Student: The target is the DUF6538 domain-containing protein from the Brucella/Ochrobactrum group.

Target sequence: MGLTLKYVQKTAAGTFRYHRRVPDDLRTFVGKRELTEFLGTTERQVGVRYVKIHGKFEKILKDALLKSKGATNVPKSDLSCRL

Starting nanobody: EVQLVESGGGLVQPGGSLRLSCAASGFTFSDSAMSWVRQAPGKGLEWIGRIDKRGNADYNPSLKSLVTISRDNSKNTLYLQMNSLRAEDTATYYCARWVFHYDDEDGYESSLHFYWGQGTTVTVSS

Predicted starting complex, target first:
């Protein structure tokens, strides 16, 4: 039996973090190149924290994708497009 | 193929003790950290503890006084000693292994794999 937790990275310090690259076309809408968050110091803590953190980042990327589709229909201007 | 086979479950009276075993194959057991988890009927998975390759164990604080994890690398076997068992310790007990898988496609993302056996059932009842 097996389960895979995607985007889990072990740091040089031996801790665990969620680490996921933001697709290039979504970076403007997310405002970051990577989505990262501490997942704990043990595999147990990863298992407890993962579902909430993964769900949060999935929503962020889904919302960014929807914004990117709206943006392709409206020409962007400089900083005013963020409002 | 990775295989984990739990054994030693059964019926035990409250206050009793039980030692569970996990026979491991298909990977280098002596280099792997191992875990025990359990699932009570109708409940989610609960972590019991983890033991590293050197034999150092970490435990769920709520269970720390009741359990001891040990390993015998010469027999590829993981053990769980349980003492002072209560009715709430009735569960299916699984031995488990965490493994990182490096994602070769882009090299920036990795995943953590969790493997477990079929489990062994412990029933604590009068």
């Amino acid at each position: 039996m097996g389960l895979t937790l995607k985007y889990v990275q072990k740091t040089a310090a031996g801790t665990f973090r969620y680490h996921r690259r933001v697709p290039d076309d979504l970076r403007t809408f997310v405002g970051k190149r990577e989505l990262t968050e501490f997942l704990g110091t043990t595999e147990r803590q990863v298992g407890v924290r993962y579902v909430k953190i993964h769900g949060k980042f999935e929503k962020i990327l889904k919302d960014a994708l929807l914004k990117s589709k709206g943006a392709t229909n409206v020409p962007k201007s400089d900083l005013s497009c963020r409002l | 193929e990775v295989q984990l086979v739990e054994s030693g479950g059964g019926l035990v009276q409250p206050g009793g003790s039980l030692r569970l075993s996990c026979a491991a194959s298909g990977f280098t057991f002596s280099d792997s950290a191992m875990s025990w988890v359990r699932q009570a009927p109708g409940k989610g998975l609960e972590w019991i503890g983890r033991i590293d390759k050197r034999g150092n164990a970490d435990y769920n604080p709520s269970l720390k006084s009741l359990v001891t994890i040990s390993r015998d690398n010469s027999k590829n076997t993981l053990y769980l000693q349980m003492n002072s068992l209560r009715a709430e310790d009735t569960a299916t007990y699984y031995c488990a292994r965490w493994v990182f898988h490096y994602d070769d496609e882009d090299g920036y993302e990795s995943s953590l794999h969790f493997y477990w056996g079929q489990g062994t059932t412990v029933t604590v009842s009068s």

Tutor: All the structures and binding effects here are predictions, not measurements.

Student: Numbering each chain sequentially, what do the nanobody mutations F100E, Y108W and S110F do?

Tutor: Together they are predicted to be severely damaging. In the starting design, our template, Phe100 of the CDR3 loop rests against target Val8, Gln9, Lys10 and Phe16. Binder Tyr108 hydrogen-bonds through its backbone to target His19, as Ser110 does to target Tyr7 and Val8. The variant has no reliable pose, so lost packing and crowding are only possible causes.

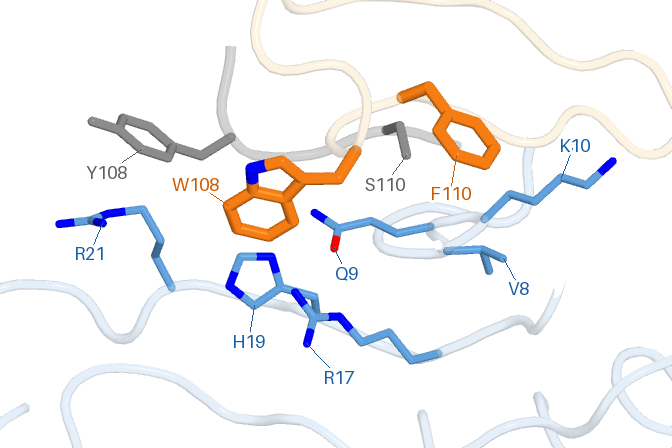
S110F and Y108W, with old side chains gray, new ones orange, and target residues including Val8, His19 and Arg21 blue. Here and below, any dashes link polar atoms that lie close in one sampled model; the text goes by what most predictions agree on, which may be fewer bonds.

Student: What about F100W, E109D and L112F?

Tutor: Predicted binding is far weaker. The template's Leu112 lies against target Val8 and Val46, while its Glu109 touches target Tyr7 and bonds to the backbone of target Arg21. Larger rings may not fit, and aspartate may fall short, but the new contacts cannot be modelled with confidence.

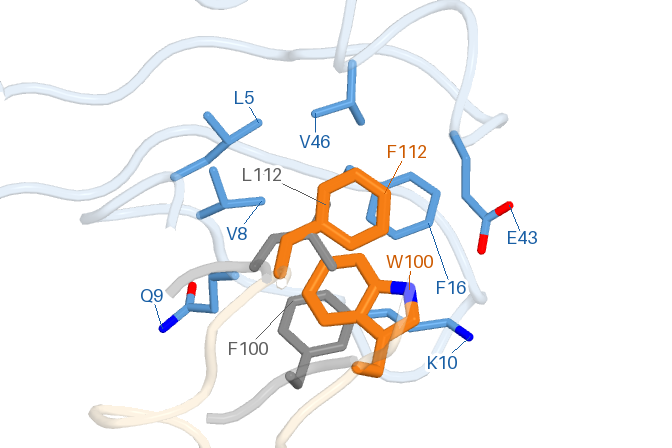
L112F and F100W near target Val8, Lys10, Phe16 and Val46.

Student: And F100K alone?

Tutor: That is predicted to be highly damaging. Lysine replaces the ring covering target Val8 to Lys10 and Phe16, and no dependable pose remains. A flexible, charged chain is probably a poor substitute for that flat surface, especially beside the target's positive Lys10.

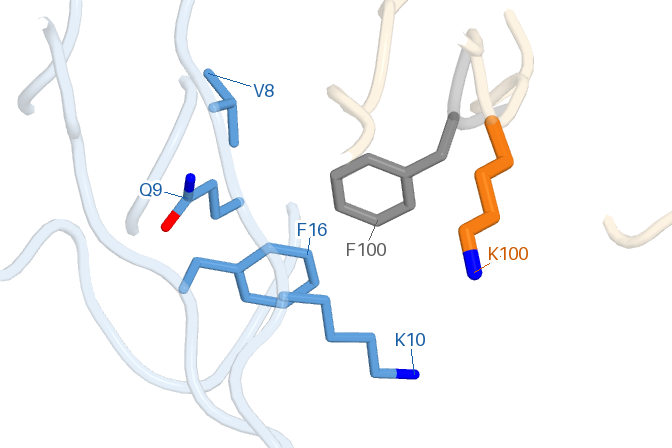
F100K beside target Val8, Gln9, Lys10 and Phe16.

Student: How does F100D fare with S111M and Y115W?

Tutor: This variant has much weaker predicted binding, and its placement is uncertain. Binder Ser111 and Tyr115 only graze the target in the template. Trading the well-packed Phe100 for a short acid is therefore the likeliest cause, though it isn't isolated here.

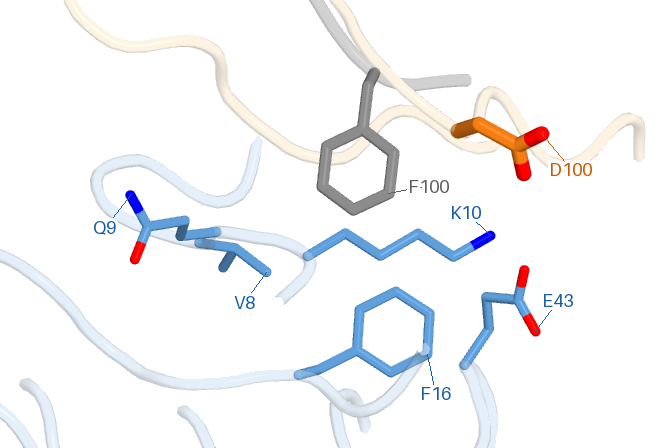
F100D, with the variant laid onto the template's pose, near target Val8, Gln9, Lys10 and Phe16.

Student: What happens with L112K, F114W and Y115W?

Tutor: The combination is predicted to be very damaging. Binder Leu112 and Phe114 pair their backbones with target Leu5 and Leu3, respectively. No trustworthy pose shows whether those bonds survive, but lysine would put a charge against the target's Val8 and Val46, which is usually costly.

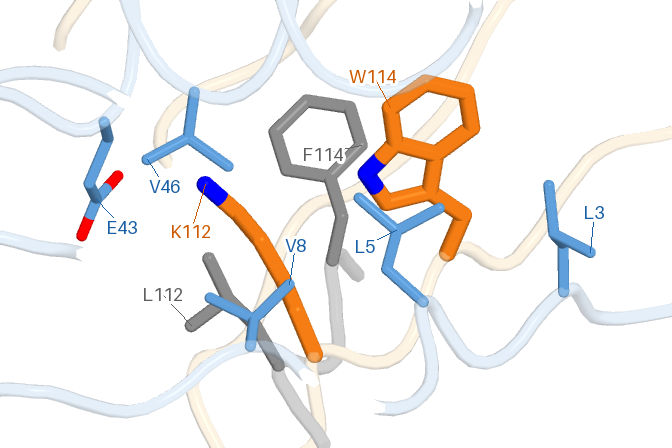
L112K and F114W with target Leu3, Leu5, Val8 and Val46.

Student: And R50E, L112Y and F114I?

Tutor: Predicted binding is again far weaker, with no convincing pose. The template's Arg50, in CDR2, sits at the edge of target Glu43, so a glutamate there might be repelled. Tyrosine could also overfill the space of binder Leu112, and isoleucine removes the ring at 114. These effects can't be separated.

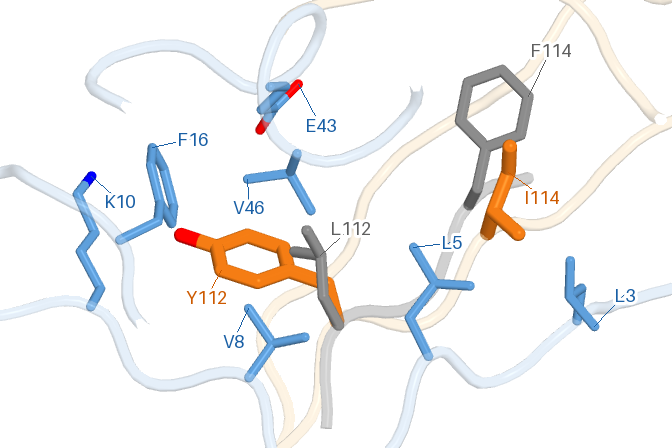
L112Y and F114I near target Leu3, Leu5, Val8 and Val46.

Student: What does L112I do by itself?

Tutor: It is predicted to be damaging, though less so than the preceding variants. Leucine bonds to the backbone of target Leu5 and fits against target Val8 and Val46, whereas the isoleucine variant can't be placed reliably. Both side chains are hydrophobic and equal in size, which suggests that shape matters: isoleucine branches closer to the backbone.

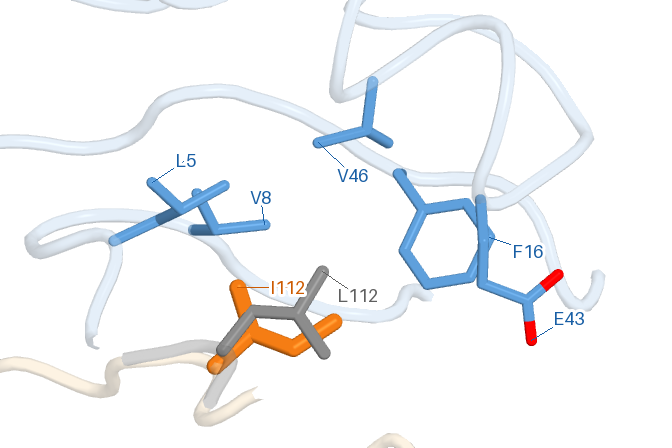
L112I among target Leu5, Val8, Phe16 and Val46.

Student: How about S110G?

Tutor: Predicted binding is stronger, and this becomes the template. Glycine gives up serine's side-chain hydrogen bond to target Val8 but keeps the backbone bonds to target Tyr7 and Val8. Binder Tyr108 also gains a backbone bond to target Gln9. Glycine's flexibility may let the loop settle more comfortably.

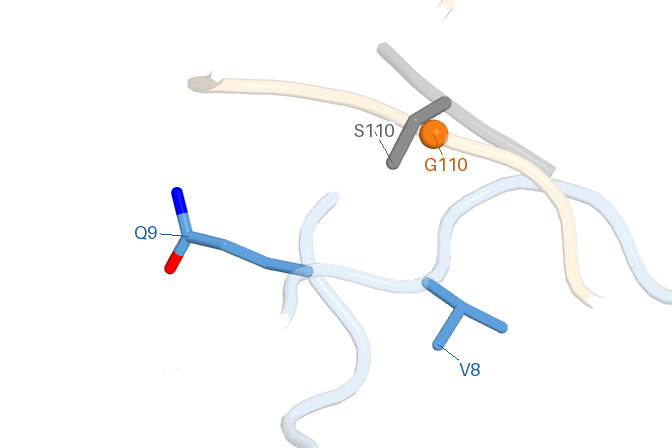
S110G next to target Val8 and Gln9.

Student: From there, what do Y108R, G110L and L112I do?

Tutor: They are predicted to be severely damaging, and the pose becomes uncertain. The template's Tyr108 and Gly110 hold the target through backbone bonds. Leucine may crowd that close approach, and arginine would sit near the target's positive Arg21. L112I is also already unfavorable alone.

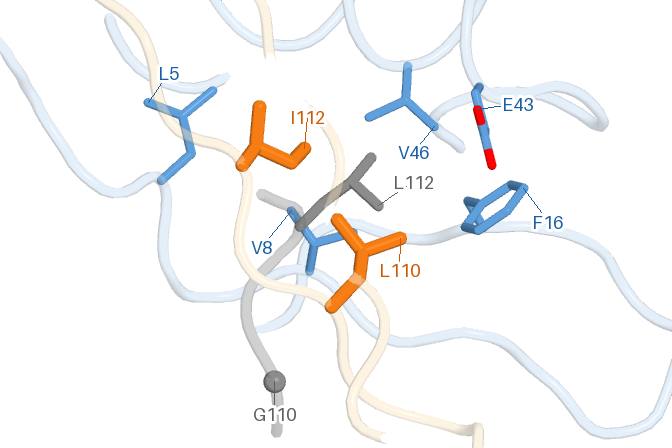
L112I and G110L near target Leu5, Val8 and Val46.

Student: What about G107P, Y108H and G110S?

Tutor: This set is predicted to be advantageous and is carried forward, so serine returns at 110. Binder Pro107 makes a backbone bond to target Gln9, which glycine only brushes. His108 trades tyrosine's backbone bonds for packing against target His19, Arg20 and Arg21. Position 110 keeps its backbone pairing. Elsewhere, Leu112 gains contact with target Leu5 and Tyr115 with target Gly2, while Phe100 loses target Val8. Proline may stiffen the loop in a shape that seats histidine, but no single mutation can take the credit.

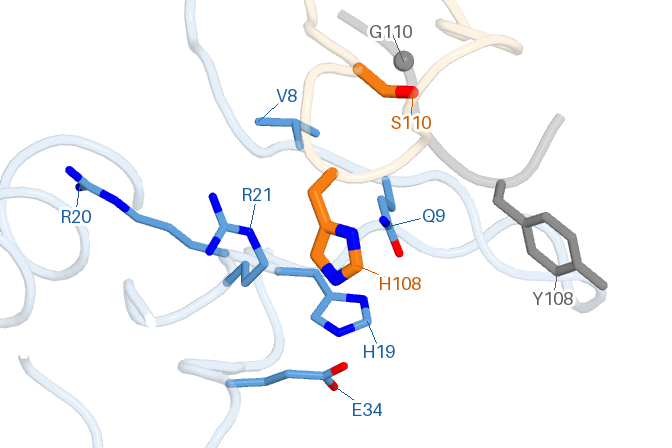
Y108H and G110S, with the old binder laid onto the new pose, near target Val8, His19, Arg20 and Arg21.

Student: And V99T, F100L and H108Y on that template?

Tutor: Predicted binding becomes much weaker. Binder position 99 has no steady contact either way. Leu100 keeps target Lys10 but loses Gln9. Tyr108 gives up histidine's packing for a backbone bond to target Gln9, while Pro107 loses its own. Binder Trp98 and Leu112 also lose contact with target Leu5 and Glu43, respectively. New contacts from binder Glu109 and Ser110 apparently don't make up for the thinner packing.

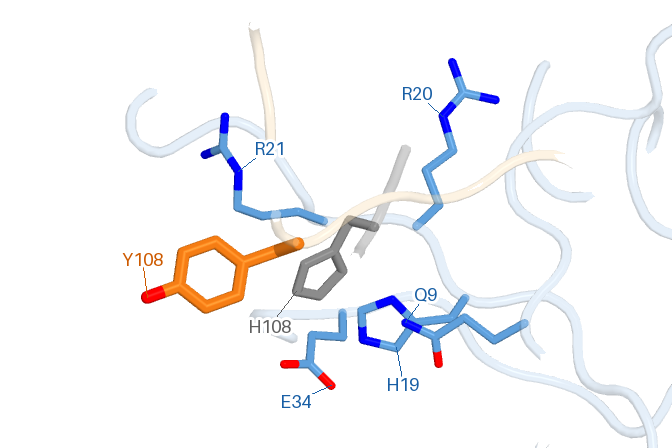
H108Y beside target Gln9, His19, Arg20, Arg21 and Glu34.

Student: What comes of F100E, S110W and S111W?

Tutor: They are predicted to be highly damaging, leaving no credible pose. Glutamate removes the ring lying on target Gln9 and Lys10. The tryptophans replace small serines where the binder runs along target Thr4 to Val8, and might push the paired backbones apart.

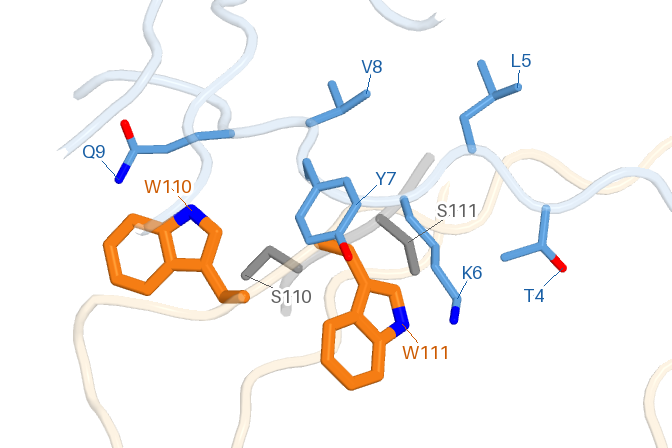
S110W and S111W along target Thr4 to Gln9.

Student: What about F114M alone?

Tutor: Predicted binding is far weaker. Methionine keeps phenylalanine's backbone bond to target Leu3, and the only contact lost is between binder Tyr115 and target Gly2. That doesn't explain so large an effect. Perhaps the ring supports the loop's own shape.

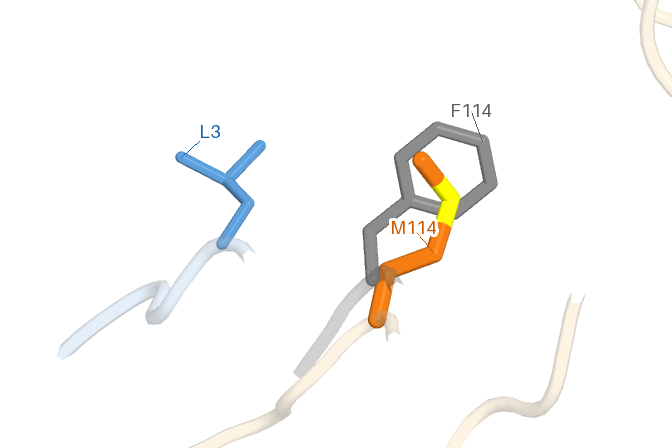
F114M next to target Leu3.

Student: How do S110T, L112D and Y115T fare?

Tutor: This variant is predicted to be very damaging, and its contacts are unresolved. The template's Leu112 nestles among target Leu5, Val8, Glu43 and Val46, a largely nonpolar site with an acid that should suit aspartate poorly. The threonines may contribute by adding a branch at 110 and removing the ring against target Gly2.

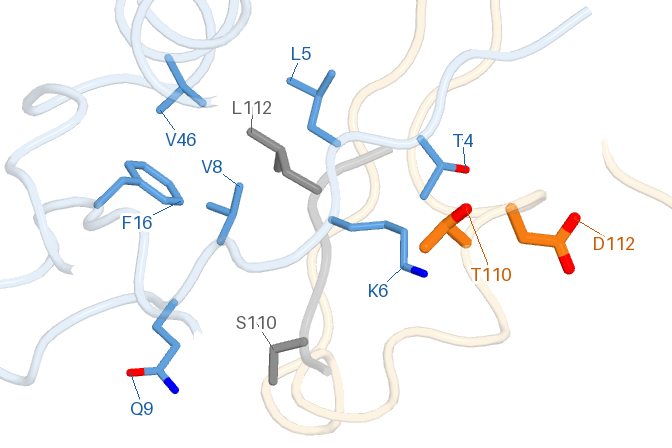
L112D and S110T, with the variant laid onto the template's pose, near target Leu5, Val8 and Val46.

Student: And W98M, F114Y and Y115Q?

Tutor: Much weaker binding is predicted, without a dependable pose. The template's Trp98 spans target Leu5, Glu43 and Gly47, a surface methionine may struggle to cover. But the variant also alters the sensitive Phe114 and replaces Tyr115, so the cause stays open.

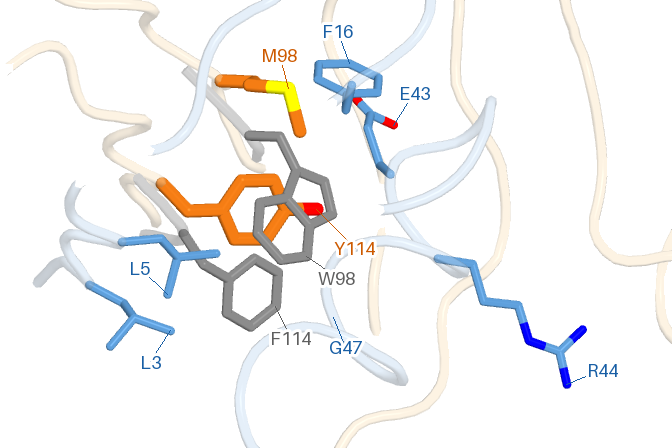
F114Y and W98M near target Leu3, Leu5, Glu43 and Gly47.

Student: What do F100Y, S111Y and Y115D do?

Tutor: They are predicted to be advantageous, giving a new template. Tyr100 keeps phenylalanine's packing on target Gln9 and Lys10 and adds a hydrogen bond to the Lys10 backbone. Where Ser111 only skims the surface, Tyr111 leans on target Thr4 and pairs its backbone with target Val8. Asp115 retains little of tyrosine's contact with target Gly2, and Leu112 loses its packing on target Leu5. However, binder His113 now lies against target Gly2 and Leu3 and bonds to the Leu3 backbone. The gains plausibly outweigh the losses, though the credit belongs to the set.

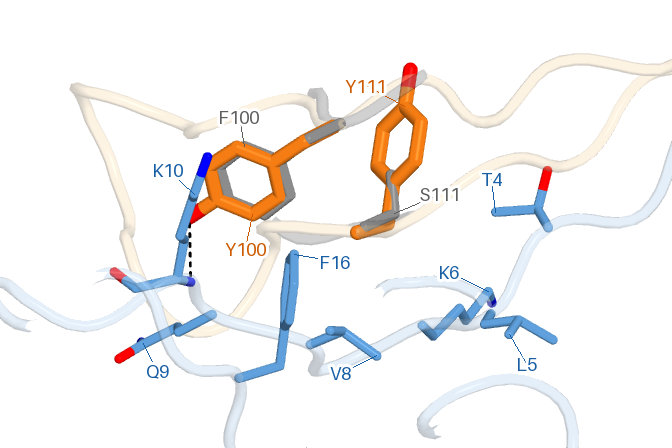
F100Y and S111Y with target Thr4, Val8, Gln9 and Lys10.

Student: Which design is best overall?

Tutor: That one. It carries F100Y, G107P, Y108H, S111Y and Y115D, has a confidently modelled interface, and shows far stronger predicted binding than the start.

Final sequence: EVQLVESGGGLVQPGGSLRLSCAASGFTFSDSAMSWVRQAPGKGLEWIGRIDKRGNADYNPSLKSLVTISRDNSKNTLYLQMNSLRAEDTATYYCARWVYHYDDEDPHESYLHFDWGQGTTVTVSS

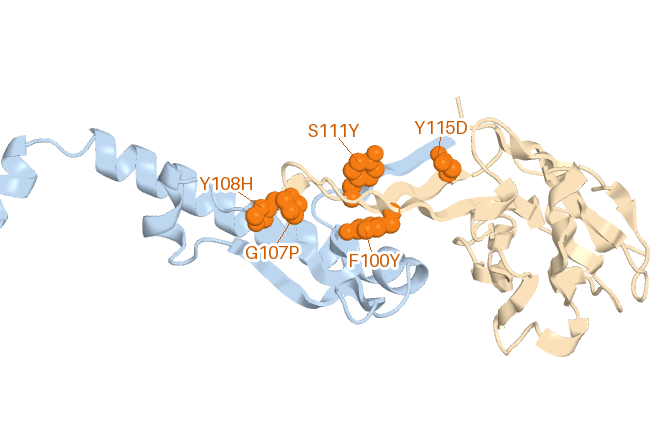
The whole final complex, with the target pale blue, the binder pale orange, and side chains that differ from the start as orange spheres.

Student: So what does this target want from a binder?

Tutor: The predictions favor a CDR3 that runs along the target's N-terminal stretch, backbone to backbone. Binder Ser110, Tyr111, Leu112, Phe114 and framework Trp116 make those bonds to target Met1, Leu3, Leu5, Tyr7 and Val8, helped by the His113 side chain. Binder Trp47 and Trp98 cover the target helix around Glu43 and Arg44.

Among binder side chains, they favor phenylalanine or tyrosine at 100, glycine or serine at 110, leucine at 112 and phenylalanine at 114. Pro107 with His108 is favored too, as is Tyr100 with Tyr111 and Asp115, although these are supported only in combination.

The clearest things to avoid are lysine at 100, isoleucine at 112 and methionine at 114, each predicted to weaken binding alone. Acids at 100, bulky residues at 110, and charged or aromatic residues at 112 also look unfavorable, but appear only alongside other mutations.